Fitting a nanobody to the helices of a restriction endonuclease

A protein surface that mixes charged, polar and greasy side chains poses an awkward chemical problem. A binder has to cover the hydrocarbon without stranding a charge or a hydrogen-bonding group away from water. The target here, a restriction endonuclease or possibly one domain of it, offers such a surface, mostly on helices. The binder is a nanobody of 112 residues.

The target sequence: MFNTLIATAGEHRRELIELREDIQNVERKLCWHHRRISILEGDTPTDQVRASIAAMTWQTFERHVADLLRRDGCTDVVVRQARTDRGIDITGRAADGRSVAVQCKNRTGRVSVPSAEIQKFAGAARAIGQVDIALSVATCNFSSEAQAIADLSGVITVNRDELEAWSAGARLKALR

The starting nanobody: EVQLVESGGGLVQAGGSLRLSCVASGILPADSLLAWYRQPPGNERDWVATINVFRAAYADSVKGRFTVSRDNAKNTLYLQMNSLEPEDTATYYCWDITSDIWGQGTLVTVSS

Residues are numbered sequentially along each chain, not by an antibody numbering scheme. All the structures and outcomes below are computed from models of the interface, and none is measured.

At the start, the nanobody's Tyr37, Trp47, Thr50, Trp95 and Ile97 gather around the target's Gln119. Its CDR2 loop lies against the target's Ile149 and Leu152, while CDR1 and CDR3 reach the target's Arg126 and CDR3 also meets Arg86. Every mutation is in the nanobody, and each step starts from the best design so far.

The first step combines Ala59Asn in CDR2 with Thr98Ile and Asp100Tyr in CDR3. Ala59 grazes the target's Glu145, Thr98 rests on Arg126, and Asp100 lies against Arg86. The variant is a far poorer predicted binder, with no reliable placement on the target. Removing an acid from beside an arginine may hurt, but the three mutations cannot be judged separately.

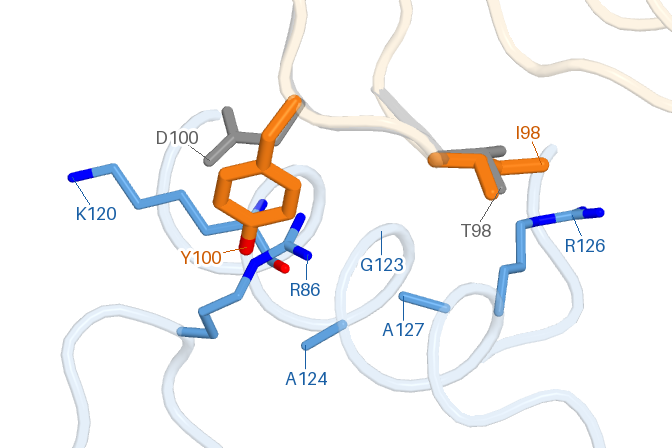
Asp100Tyr and Thr98Ile overlaid on the earlier pose near Arg86 and Arg126, with old side chains in gray, new ones in orange and target residues in blue. The close-ups each come from a single predicted structure, whose polar contacts are dashed; the text follows the consensus of the predictions, so the two can differ.

Next comes Ala57Glu, in CDR2, where the alanine lightly brushes the target's Ala148, Ile149 and Leu152. Predicted binding is much weaker, and the model finds no convincing pose. Those three neighbors are all nonpolar, so a carboxylate would probably give up its water and get no partner in return.

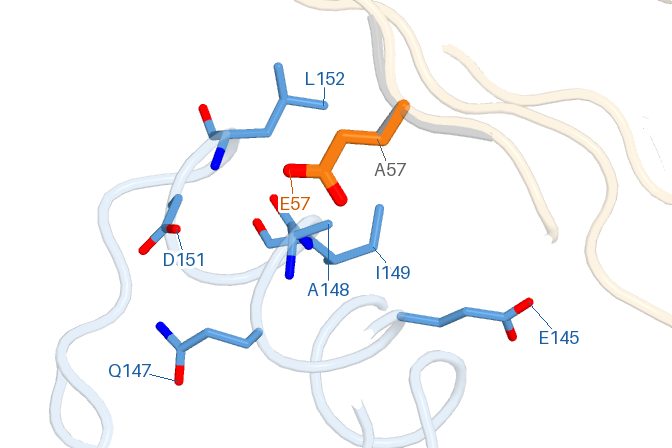
Ala57Glu overlaid on the earlier pose, near the target's Ala148, Ile149 and Leu152.

Ala57Val replaces the same alanine, at the edge of the same three residues. This is a predicted gain, and it becomes the best design so far. The valine settles against the target's Ile149 and Leu152. Its two extra carbons likely fill space that alanine leaves open, putting hydrocarbon against hydrocarbon.

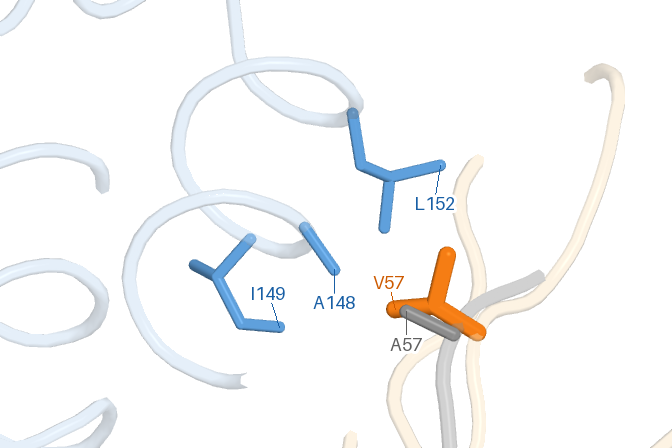
Ala57Val with the target's Ala148, Ile149 and Leu152.

The following step makes Ala59Trp, Ile97Gln and Asp100Tyr. Ala59 is barely in reach of the target's Glu145. Ile97 leans on Gln119 and hydrogen-bonds to Arg86 through its backbone, and Asp100 forms a salt bridge with that arginine. The result is a large predicted loss, without a dependable pose. Asp100Tyr has now appeared in two such variants, which casts suspicion on losing the acid, though it has company both times.

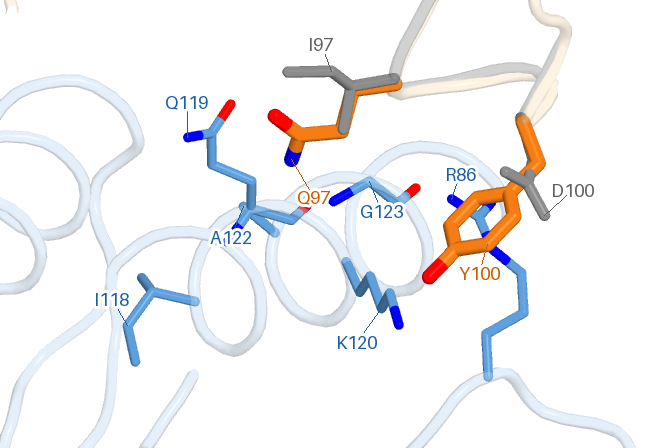
Asp100Tyr and Ile97Gln overlaid on the earlier pose, near the target's Arg86, Gln119 and Lys120.

Tyr58His changes a CDR2 residue that has no lasting contact with the target. The variant is a better predicted binder, and His58 is carried forward alongside Val57. The histidine makes no steady contact either, but the nanobody's Arg55 regains a hydrogen bond to the backbone of the target's Asp151, seen earlier in the starting design. The effect may be indirect, through the shape of the loop.

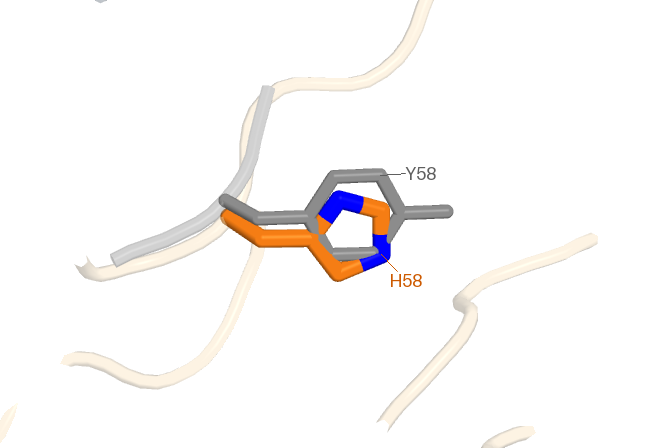
Tyr58His, with no target residue close enough to be drawn.

Leu33Val, Thr50Val and Trp95Arg then arrive together. Leu33, in CDR1, lies on the target's Arg126. Thr50 hydrogen-bonds to Gln119 and touches Ile149 and Leu152, while Trp95, in CDR3, covers Gln119 and Lys120. Predicted binding is far weaker. The nanobody shifts on the target: Val33 meets Leu152, Val50 meets Ala148 and Leu152, and Arg95 only skims Glu145. The nanobody's Tyr37 leaves Gln119 for Glu145, and its Trp47 trades Ile149 for Ser144. Taking away both a hydroxyl and a broad ring plausibly undoes the cluster around Gln119, although no single mutation can be blamed.

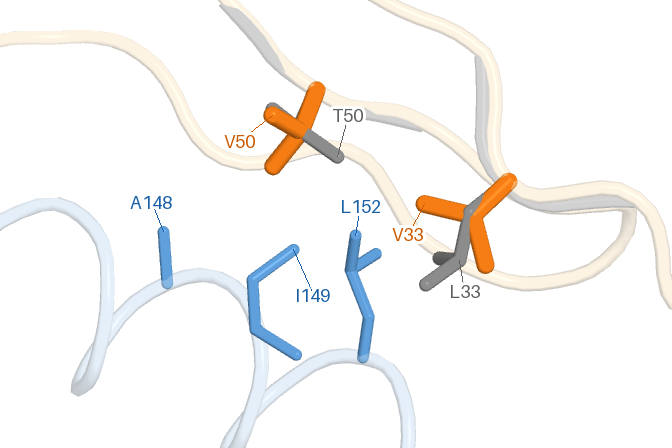
Thr50Val and Leu33Val near the target's Ala148, Ile149 and Leu152, with the old binder overlaid on the new pose.

Another step joins Asn52Arg, Val57Tyr and Thr98Asp. Asn52 sits on the target's Leu152 and hydrogen-bonds to its backbone, Val57 touches Ile149, and Thr98 lies on Arg126 with a backbone hydrogen bond to Arg86. This design is a much poorer predicted binder. Arg52 keeps the asparagine's contacts but brings a positive charge close to the target's Arg126, and Tyr57 lies on Ala148 and Leu152 instead of Ile149. Asp98 and the nanobody's Asp31 both gain salt bridges to Arg126, so new ion pairs are no guarantee. Repulsion at position 52 or bulk at 57 may outweigh them.

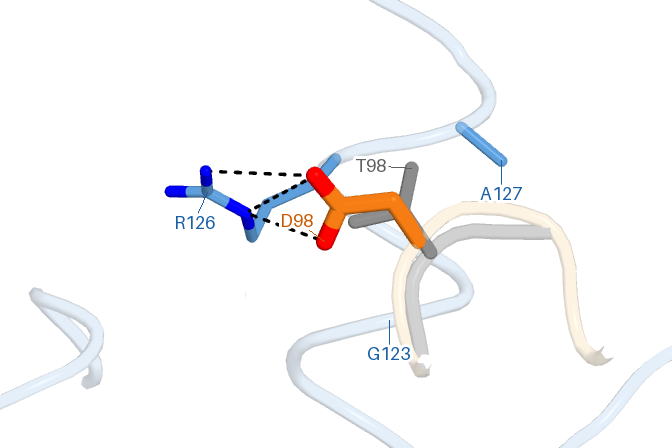
Thr98Asp with the target's Gly123, Arg126 and Ala127.

Arg55Phe, Thr98Leu and Asp100Glu are tried next. Arg55 rests on the target's Leu152 and bonds to the backbone of Asp151, Thr98 touches Arg126 and Arg86, and Asp100 pairs with Arg86. A large predicted loss follows, and the pose is uncertain. Glutamate preserves the charge at position 100, so either its extra length matters or the trouble lies with the other mutations.

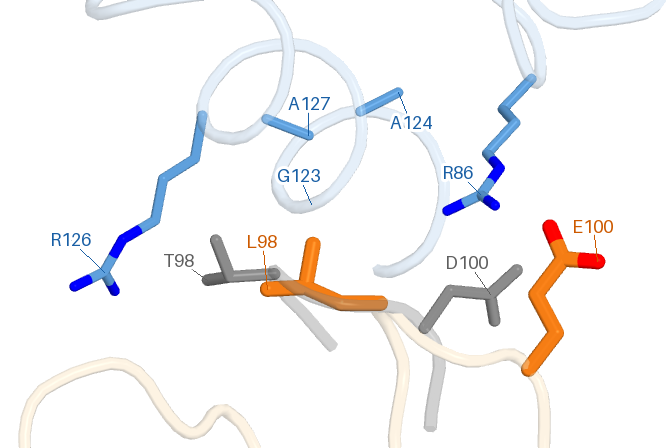
Thr98Leu and Asp100Glu near the target's Arg86, Gly123 and Arg126.

Then come Phe54Gly, Arg55His and Thr98Tyr. Phe54, in CDR2, has no regular contact with the target. Arg55 again holds Asp151 and Leu152, and Thr98 lies on Arg126 with its backbone bonded to Arg86. Predicted binding is stronger, and all three mutations join the best design so far. Gly54 touches nothing steadily and His55 only grazes the target's Leu152, but Tyr98 spans Ala122 and Arg126. Elsewhere, the nanobody's Asp31 gains a salt bridge to Arg126, Trp47 reaches Ser115, and Val57 reaches Ala148. An aromatic ring suits the flat, charged end of an arginine, which makes tyrosine an appealing explanation, but the credit belongs to the trio.

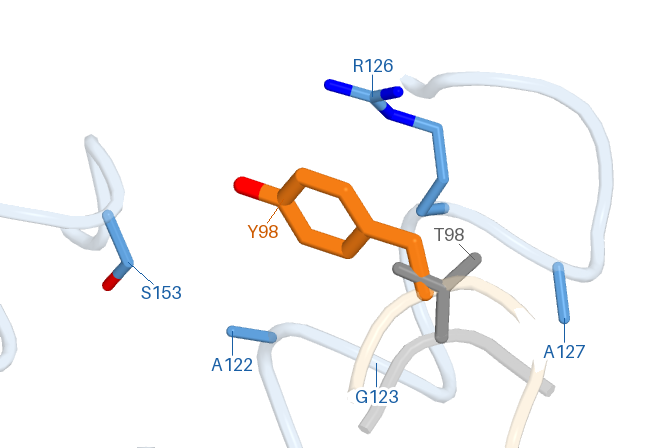
Thr98Tyr with the target's Ala122, Gly123, Arg126 and Ser153.

The next set is Ala35Val, Thr50Ile and Ile51Leu. Ala35, in CDR1, just reaches the target's Gln119, and Ile51, in CDR2, just reaches Leu152. Thr50 bonds to Gln119 while touching Ile149 and Leu152. The variant is a far poorer predicted binder and has no trustworthy pose. As with valine earlier, isoleucine at position 50 cannot make the hydrogen bond to Gln119. That is a plausible shared cause, though neither replacement is tested alone.

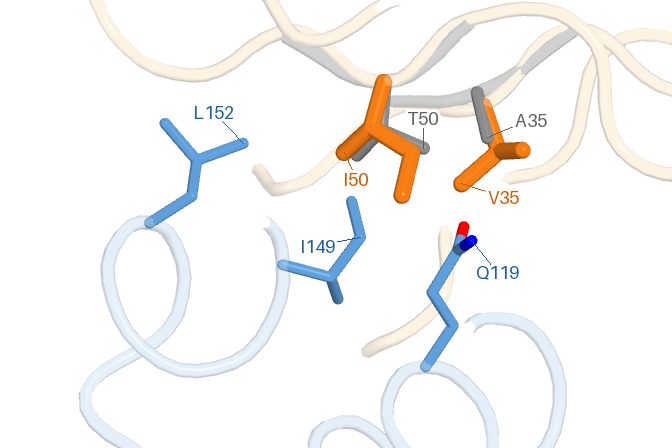
Thr50Ile and Ala35Val overlaid on the earlier pose, near the target's Gln119, Ile149 and Leu152.

Tyr98Asn changes only the ring that lies across the target's Ala122 and Arg126. It brings a predicted loss. Asn98 still touches Arg126 but not Ala122. The nanobody's Leu33 now touches Arg126, its Asp31 exchanges the salt bridge for a backbone hydrogen bond, and its Val57 loses Ile149. A small amide probably covers too little of this patch.

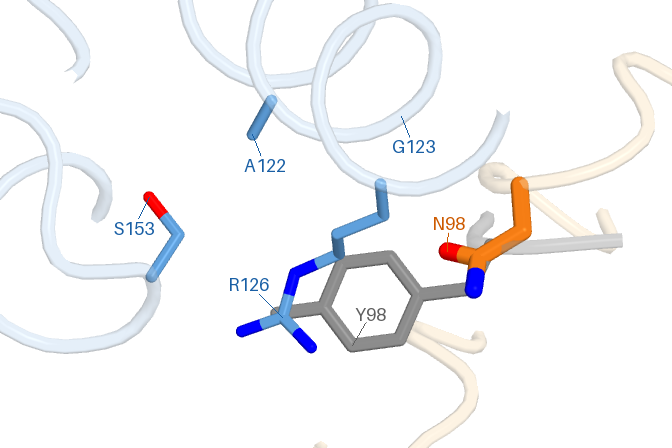
Tyr98Asn with the target's Ala122, Gly123, Arg126 and Ser153.

Leu33Gln alters a CDR1 residue that, in the best design so far, rests on the target's Leu152. Predicted binding is much weaker. Gln33 makes a hydrogen bond to the target's Ser153 and His55 moves against Leu152, but Val57 loses Ala148 and Leu152, and Tyr98 loses Ala122. The new polar contact seems a poor trade for nonpolar packing across the interface.

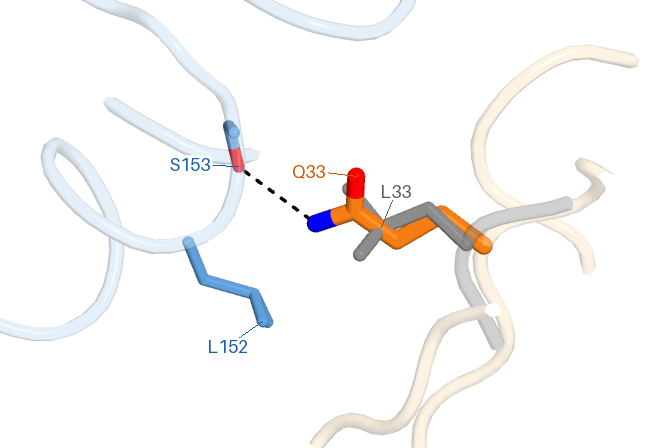
Leu33Gln with the target's Leu152 and Ser153.

Tyr98Met returns to the tyrosine on the target's Ala122 and Arg126. This variant is a poorer predicted binder. Like asparagine, methionine keeps Arg126 and misses Ala122. Since a polar and a nonpolar replacement both fall short, the tyrosine's breadth and shape probably matter more than greasiness alone.

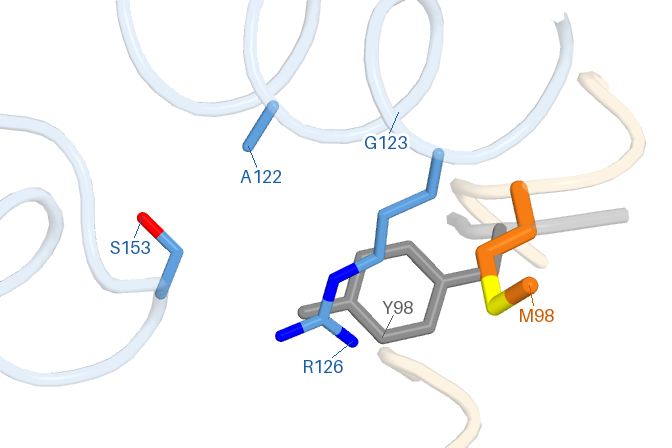
Tyr98Met with the target's Ala122, Gly123, Arg126 and Ser153.

Ala59Met lengthens the CDR2 residue that grazes the target's Glu145. Predicted binding is essentially unchanged, and the alanine stays. Methionine makes no more of Glu145 than alanine does, although the nanobody's His55 gains contact with Leu152. The extra atoms apparently find little to hold.

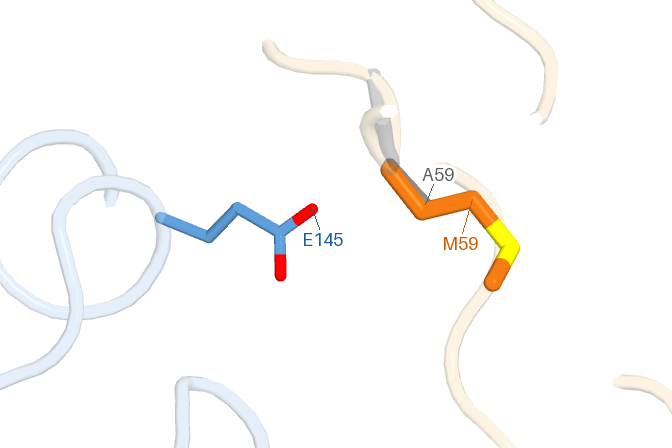
Ala59Met with the target's Glu145.

Val57Phe, Ile97Pro and Tyr98Phe go in together. Val57 touches the target's Ala148, Ile149 and Leu152, Ile97 lies on Gln119, and Tyr98 covers Ala122 and Arg126. The predicted loss is large, and no clear pose emerges. A ring could crowd position 57, and proline could distort CDR3, so this says little about whether Tyr98 needs its hydroxyl.

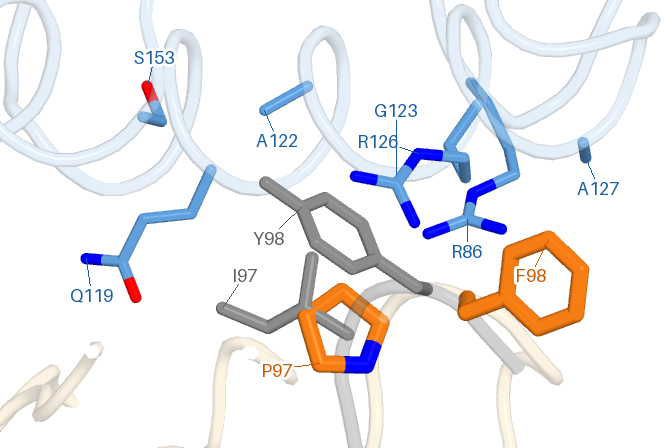
Tyr98Phe and Ile97Pro overlaid on the earlier pose, near the target's Gln119, Ala122 and Arg126.

Asn52Glu replaces the CDR2 amide that sits on the target's Leu152 and hydrogen-bonds to its backbone. The variant is a much poorer predicted binder, with no pose that can be relied on. Glutamate is longer, is charged, and cannot donate a hydrogen bond from its side chain. Together with the earlier arginine variant, this suggests that the spot suits something short and neutral.

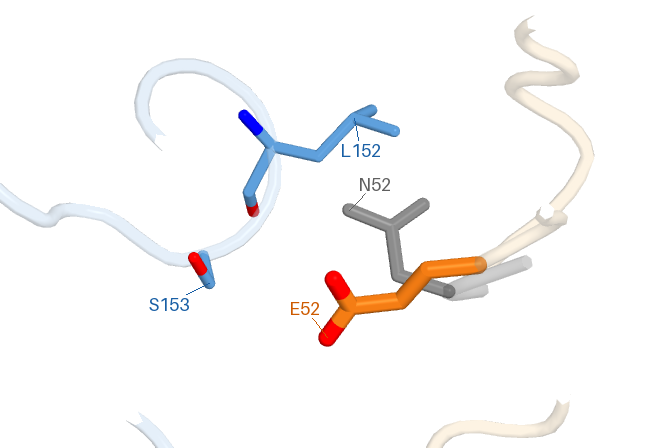
Asn52Glu with the target's Leu152 and Ser153.

The best design overall carries Phe54Gly, Arg55His, Ala57Val, Tyr58His and Thr98Tyr. It is a far better predicted binder than the starting nanobody, and its interface is modelled with confidence.

Its sequence: EVQLVESGGGLVQAGGSLRLSCVASGILPADSLLAWYRQPPGNERDWVATINVGHAVHADSVKGRFTVSRDNAKNTLYLQMNSLEPEDTATYYCWDIYSDIWGQGTLVTVSS

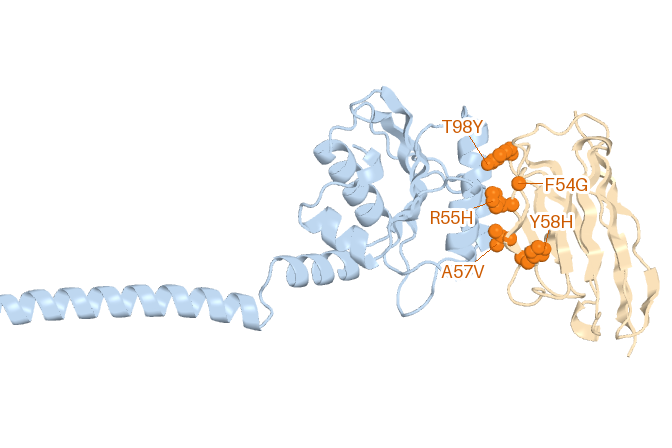
The whole final complex, with the target in pale blue, the binder in pale orange and the side chains that differ from the start as orange spheres.

The predictions favor a binder that surrounds the target's Gln119, with hydrogen bonds from Tyr37 and Thr50 and packing from Trp47, Trp95 and Ile97, though none of these is tested singly. Over the target's Ala148, Ile149 and Leu152, they favor modest nonpolar side chains, Val57 and Leu33, with neutral Asn52 bonding to the Leu152 backbone. Across Ala122 and Arg126 they prefer tyrosine at position 98 to asparagine or methionine. The binder's Asp31 and Asp100 supply acids for the target's Arg126 and Arg86, while histidine at 58 seems to help without direct contact.

The clearest things to avoid in these models are an acid at binder position 52 or 57 and glutamine in place of Leu33. Large rings at 57, loss of the Thr50 hydroxyl and replacement of Asp100 also look risky, but that evidence comes only from combined mutations.